# Designing a minibinder for a Pseudomonas Cro/CI family regulator

The target was a Cro/CI family transcriptional regulator from Pseudomonas, and the binder was a helical miniprotein of 69 residues. All structures and binding effects described here were computed, not observed in experiments.

Target sequence: MDGNLGTRLKEERKRLLLSQHDFGAAGGVAENAQGHYERGERLPKSDYLMAVRKIGADVLYVLTGEHESVSSASLSNAEAKIVGHYRELDSIDKSSVSRIASSLSKE

Starting binder: SERERMLRQLRRLAERFGISGRKFRRLLRKAEREAAARAAAGEAGEDDDDDLLHDALARLVEEERRRLQ

Predicted starting complex, target first:
């Protein structure tokens, strides 16, 4: 459990092309504290997480293992509305919408 | 490979900072030496050689950016 968070934190730091020293500094901690977070030896606090989020770390991914929807980052307004409606559907209706979208995309 | 992709990303970052290709190669050699020294020193918590190299090179690229500012 804790190893997954620390591993995802390392992944985000590497994606941002930052050393432990520079990423930690952006989060307000020394390099050794950053290392402890990445090894799962210590859990980061909320102020640290807010700080690294400002430099581009996907904190939702770090905490949960799920990215913010990549589709949201690239969705048009129309696409976002469809996603919003889909999220409000029950499982039966979600299945129906998925079948219709699959059928229509195949043509 | 993952190592090859990492090096391409850091080279592109260095280029955006105005770091010449020749300077980047020099930073890479220095990063390789630092990573090897850390591995030989048995520093706990580092997972593999690519992580050590990434850490050293990213730091040196950022240091060079600061010198150029």

The site centred on a short target loop, Leu17, Leu18 and Ser19, flanked by helices bearing Lys10, Arg13 and Lys14 on one side and Gln20, His21 and Asp22 on the other. The binder's first helix met target Leu17, while its third ran across the loop and both flanks.

A script chose the edits, which are all numbered by binder position. Each candidate was built from, and compared with, the best design so far, called the parent.

## The leucine loop and its charged flanks

The first candidate was L13R+E34R. Binder Leu13 had rested against target Leu17, while binder Glu34 had no lasting contact with the target. Predicted binding improved, and this became the parent. The new Arg13 still lay against the leucine, probably through its hydrocarbon stem, and Arg34 made no lasting contact either. Elsewhere, binder Arg59 gained contact with target His21 and a salt bridge to Glu31, which may explain the benefit, though neither edit could be credited alone.

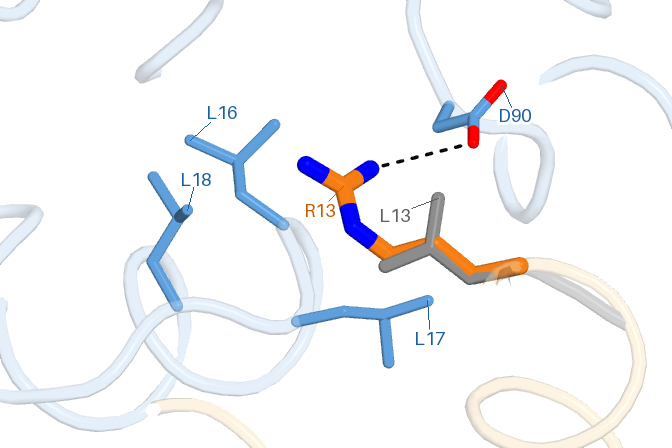
L13R near target Leu16, Leu17 and Leu18, with the old binder laid onto the new pose; the old side chain is gray, the new one orange and target residues blue. Each close-up shows one of several predicted models, with close polar atoms joined by dashes; the text counts only contacts that most of the models share.

L10W+D51W changed binder Leu10, another neighbour of target Leu17, and binder Asp51, which formed salt bridges with target Lys10 and Lys14. By the model's reckoning, it was a far weaker binder than the parent, and it could not be placed reliably on the target. Tryptophan cannot replace a carboxylate's charge pairing, and the added bulk may also have crowded the interface.

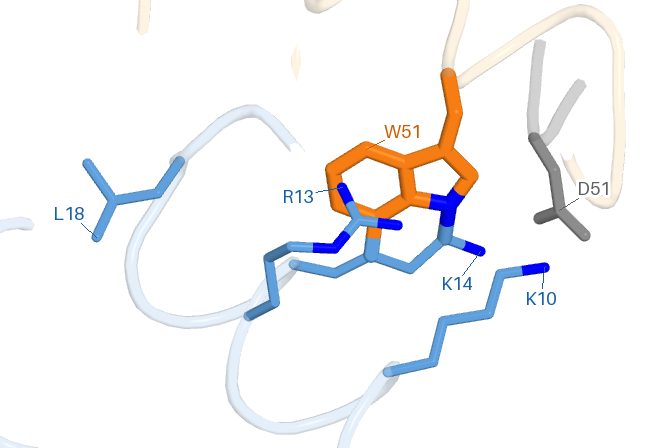
D51W beside target Lys10, Arg13 and Lys14.

R13I+R59N replaced binder Arg13, on target Leu17, and binder Arg59, which touched target Ser19 and His21 and paired with Glu31. With these edits, expected affinity was much lower, and no dependable binding geometry emerged. Asparagine is too short and neutral to reproduce that salt bridge, while isoleucine's branching near the backbone may have fitted poorly.

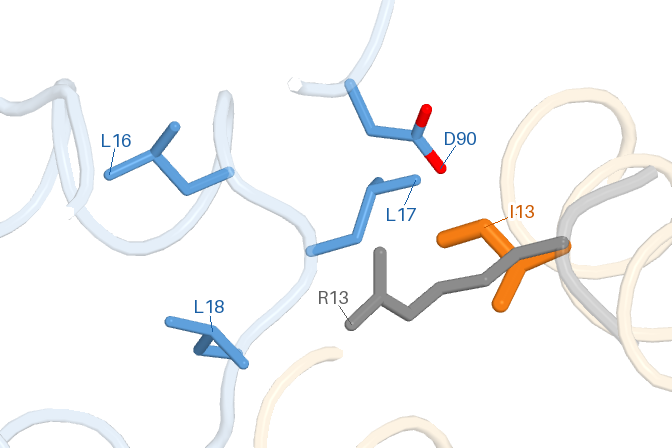
R13I near target Leu17 and Leu18, with the variant laid onto the parent's pose.

Next came E62R+R66S. Binder Glu62 had lain against target Asp22, and binder Arg66 had formed a salt bridge with it. Modelled binding dropped sharply, leaving the binder's position uncertain. An arginine at 62 might seem a natural partner for the aspartate, but it apparently could not make up for losing the one a helical turn away.

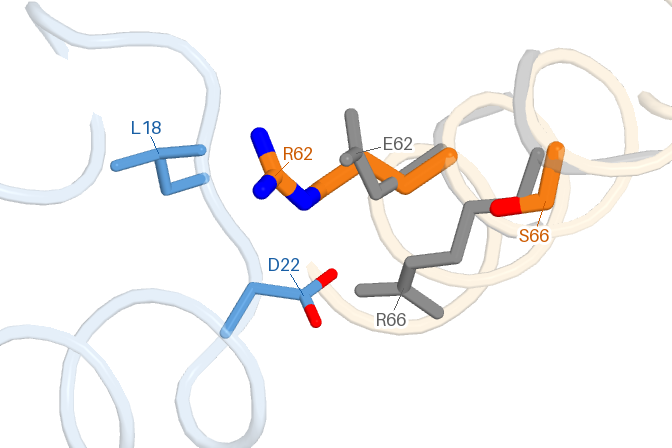
E62R+R66S near target Leu18 and Asp22, with the variant laid onto the parent's pose.

## The first helix and the target's far end

R5K+L10Y altered binder Arg5, then paired with target Glu88, along with binder Leu10 on target Leu17. The predicted advantage went to the parent by a wide margin. Tyr10 kept the leucine contact and hydrogen-bonded to its backbone, and binder Arg13 bonded to the backbone of target Leu16 and Leu17. However, Lys5 found no stable partner, and binder Glu2, Arg59 and Glu62 lost contacts with target Lys14, His21 and Asp22, respectively. The new hydrogen bonds may have come at the cost of a poorer overall fit.

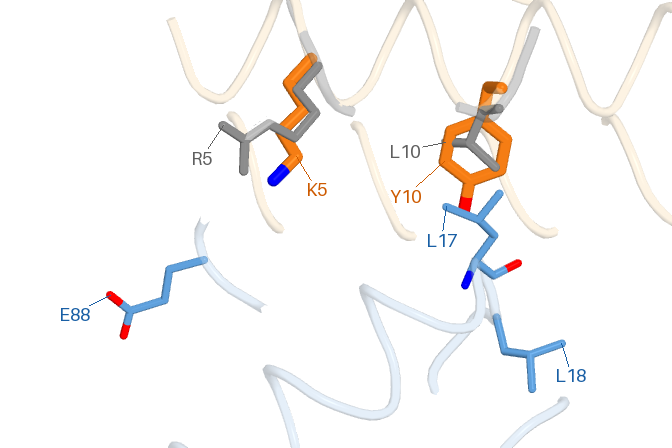
R5K+L10Y with target Leu17, Leu18 and Glu88.

L10V+R16V again changed binder Leu10, together with binder Arg16, which had a salt bridge to target Asp90. This candidate was a much weaker predicted hit than the parent. Val10 only grazed target Leu17, suggesting it was too short, and Val16 traded the charge pair for contact with target Ile92. Binder Arg13 gained a backbone hydrogen bond to target Leu16, but binder Arg59 lost touch with target Ser19.

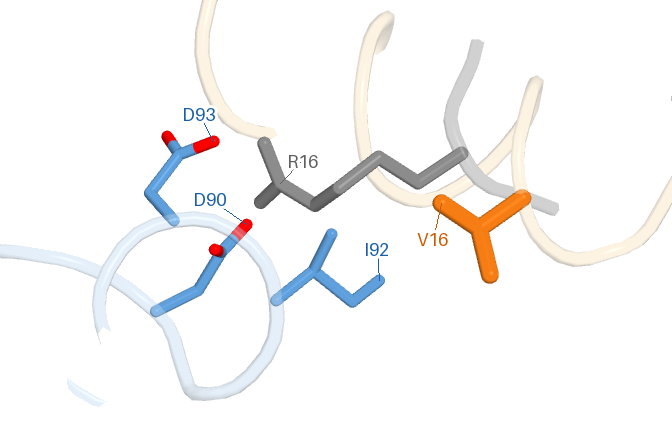
R16V among target Asp90, Ile92 and Asp93.

## Both helices along the loop

In L10M+E62P, the outgoing binder residues had touched target Leu17 and Asp22, respectively. Computed binding deteriorated severely, with no trustworthy arrangement of the complex. Proline lacks the backbone NH that a helix needs and may have disrupted the third helix, so this said little about methionine itself.

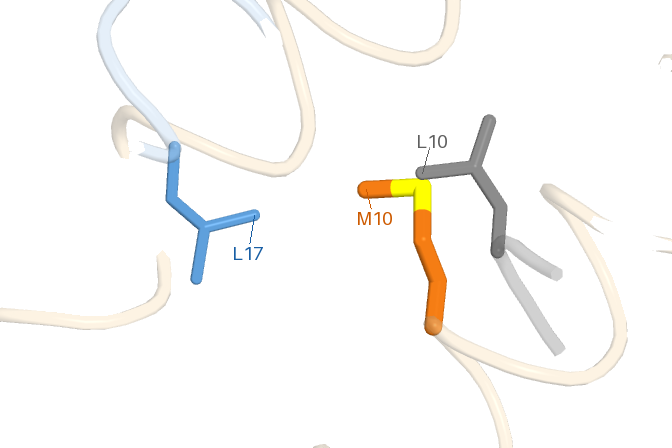
L10M beside target Leu17.

D55Y+R66N replaced binder Arg66, the partner of target Asp22, and binder Asp55. That aspartate had paired with target Arg13, touched Ser19 and Gln20, and hydrogen-bonded to the Gln20 backbone, despite sitting near the like-charged Glu31. The model judged the variant a far weaker binder and could not settle on its placement. Removing salt bridges on both flanks probably outweighed any relief from repulsion.

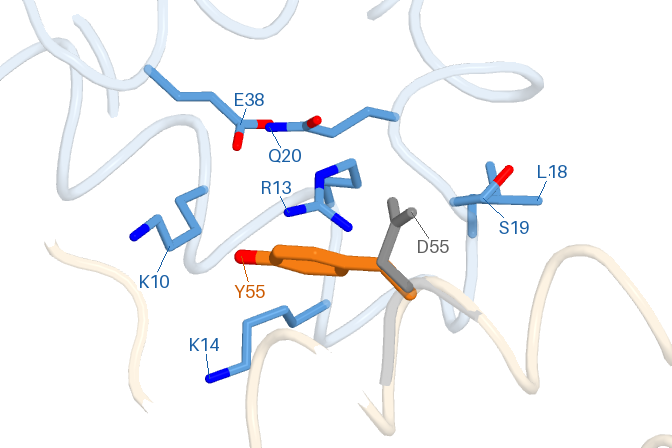
D55Y near target Arg13, Ser19 and Gln20, with the variant laid onto the parent's pose.

R13I+R16I exchanged the binder arginines that met target Leu17 and Asp90. Expected affinity fell steeply, and the docking was again unreliable. Both candidates containing Ile13 had now fared badly, hinting that hydrophobicity alone was insufficient there, although each had also lost a salt bridge through its other edit.

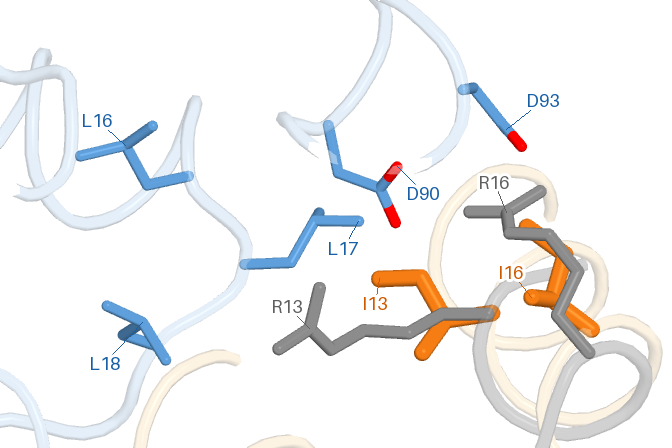
R13I+R16I near target Leu17, Asp90 and Asp93, with the variant laid onto the parent's pose.

L10F+E62H revisited binder Leu10, on target Leu17, and binder Glu62, against target Asp22. Binding rose, per the model, and both edits were carried forward. Phe10 stayed on target Leu17, His62 met target Leu18, and binder Arg13 hydrogen-bonded to the backbone of target Leu16. Binder Glu2 lost its salt bridge to target Lys14, and binder Arg59 its contact with target Ser19.

The rings may have covered the leucines better, while removing Glu62 took a negative charge away from target Asp22. Larger or more polar rings at position 10 had not fared as well, but their companion edits differed, so phenylalanine's own share remained unknown.

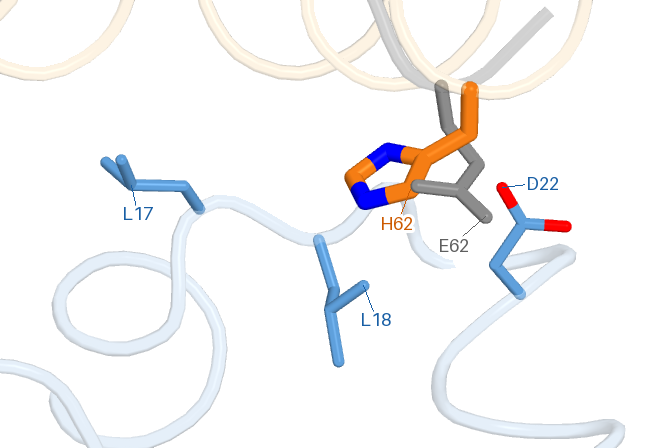
E62H with target Leu17, Leu18 and Asp22.

H54L+R59Q changed binder His54, which lay against target Lys14 and Leu17 and hydrogen-bonded to the Lys14 backbone. It also replaced binder Arg59, which met target His21 and Glu31. The prediction strongly favored the parent and gave the variant no credible placement. Leucine's side chain cannot hydrogen-bond and glutamine has no charge, so either loss could have mattered.

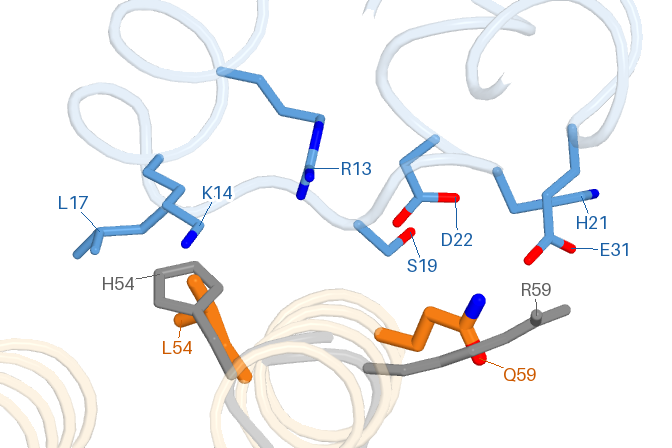
H54L+R59Q near target Lys14, Leu17, His21 and Glu31.

For R5K+Q9F, binder Arg5 no longer had a consistent partner in the parent, while binder Gln9 touched target Leu17. The candidate was a much weaker hit in the model. Lys5 brushed target Glu88, and Phe9 touched both Leu17 and Glu88. These contacts did not explain so large a drop, and R5K, common to two poor candidates, was never tested alone.

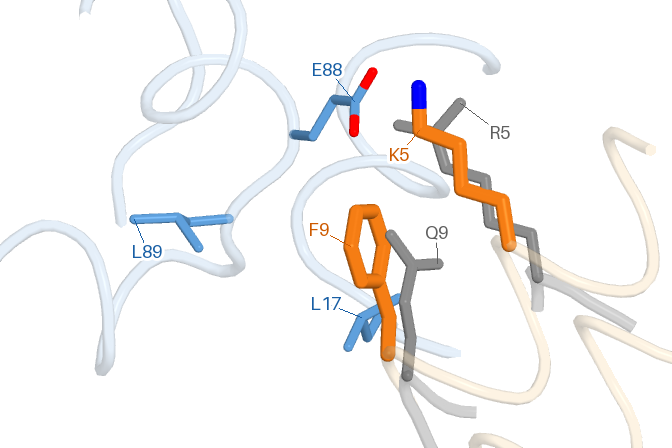
R5K+Q9F with target Leu17, Glu88 and Leu89.

A58V+H62D altered binder Ala58, nestled against target Leu18 and Ser19, and binder His62, on target Leu18. Predicted binding deteriorated greatly, and the complex was left unresolved. Valine may have been too bulky for that close approach, while aspartate removed the ring and restored a negative charge near target Asp22.

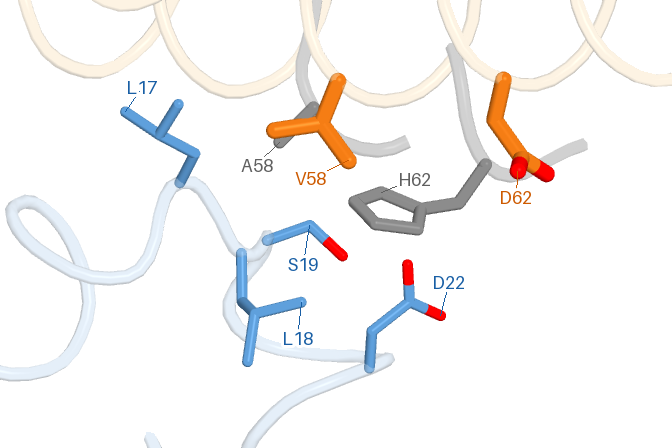
A58V+H62D near target Leu18, Ser19 and Asp22.

## The binder's loop and neighbouring contacts

E46N+H54E changed binder Glu46, a loop residue that only skimmed target Arg39, and binder His54, with its contacts to target Lys14 and Leu17. By the model's estimate, this was a far weaker binder. Asn46 had no persistent contact. Glu54 still touched target Lys14 and formed a salt bridge with it, but lost the backbone hydrogen bond and the Leu17 contact. The charge pair seemed a poor substitute for histidine's fit.

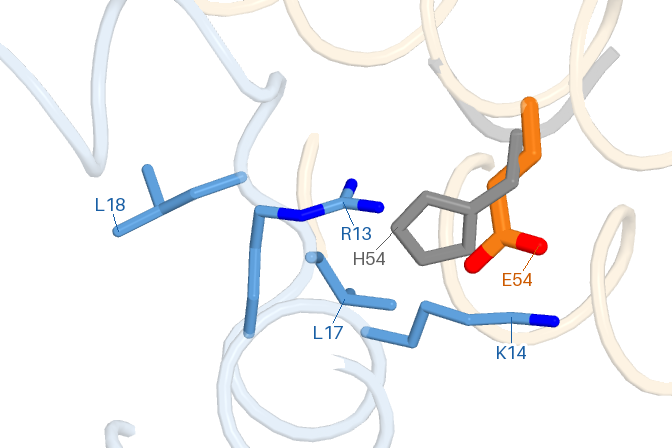
H54E beside target Lys14 and Leu17.

R16N+E46D replaced binder Arg16, now paired with target Asp93, and binder Glu46, at the fringe of target Arg39. Expected affinity was about unchanged, and the parent was retained. Asn16 made only faint contact with target Asp90, and Asp46 had no regular partner. Both original contacts therefore looked dispensable, which pointed toward H54E as the previous candidate's problem. It also suggested that the poor results with valine and isoleucine at 16 involved more than a lost salt bridge.

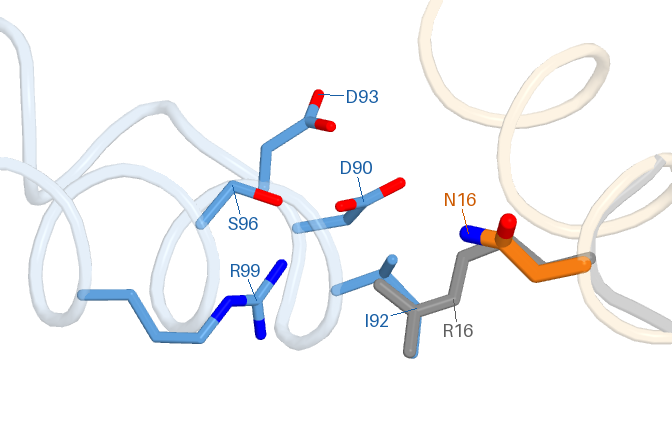
R16N near target Asp90, Ile92 and Asp93.

R13L+D47W changed binder Arg13, which touched target Leu17 and bonded to the Leu16 backbone, and binder Asp47, which paired with target Lys10. Modelled binding rose, making this the new parent. The restored Leu13 kept the leucine contact without the hydrogen bond, and Trp47 settled against target Gln20. Binder His62 gained a hydrogen bond to the backbone of target Leu17, and binder Arg59 exchanged target His21 for Ser19. Extra buried surface may have repaid the lost polar contacts, though the edits were not separated.

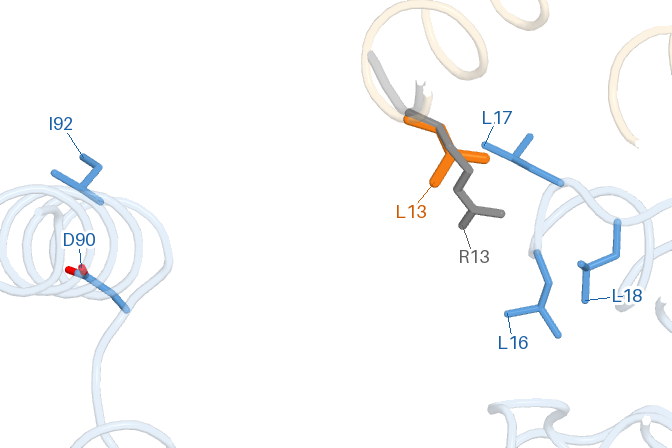
R13L near target Leu16, Leu17 and Leu18.

Q9L+L13M replaced binder Gln9 and Leu13, both resting on target Leu17. The computed advantage lay heavily with the parent, and the variant's position was uncertain. The earlier contacts offered no clear explanation, since both new side chains could in principle suit a leucine.

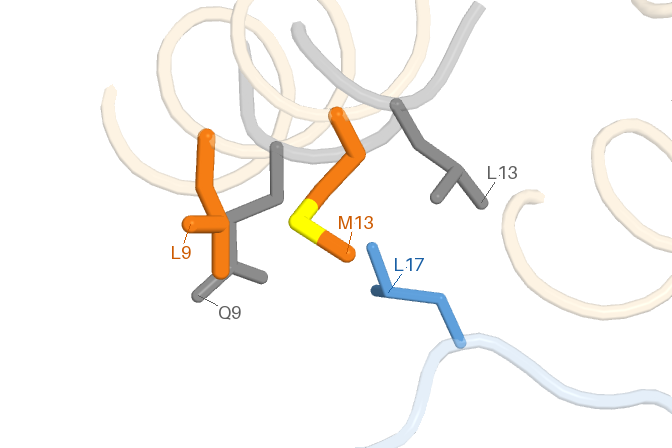
Q9L+L13M around target Leu17, with the variant laid onto the parent's pose.

## What the target wants from a binder

The best design was the R13L+D47W candidate, which differed from the start by L10F+E34R+D47W+E62H. Its predicted binding was far better than the starting binder's, with a confidently modelled interface.

Final binder: SERERMLRQFRRLAERFGISGRKFRRLLRKAERRAAARAAAGEAGEWDDDDLLHDALARLVHEERRRLQ

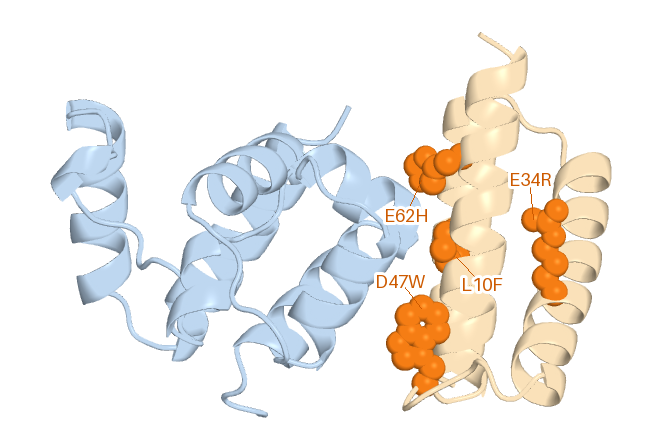
The final complex, with the target pale blue, the binder pale orange and side chains that differ from the start as orange spheres.

The predictions favored close coverage of the target's leucine loop. Binder Gln9, Phe10, Leu13 and His54 surrounded target Leu17, with arginine also workable at 13. Small Ala58 and the ring of His62 met target Leu18. Both binder histidines also hydrogen-bonded to the target backbone, and binder Trp47 added a broad surface against target Gln20.

On the flanks, the predictions favored complementary charge: binder Asp51 for target Lys10 and Lys14, binder Asp55 for target Arg13, and binder Arg59 and Arg66 for target Glu31 and Asp22. The charged contacts of binder positions 16, 46 and 47 appeared negotiable.

Because edits came in pairs, the warnings are tentative. The predictions disfavored neutralizing those flanking charges, replacing His54, enlarging Ala58, or putting proline or a charged residue at 62. On the first helix, they argued against greasy replacements for Gln9, isoleucine or methionine at 13, and assuming that any hydrophobic or aromatic residue would do at 10.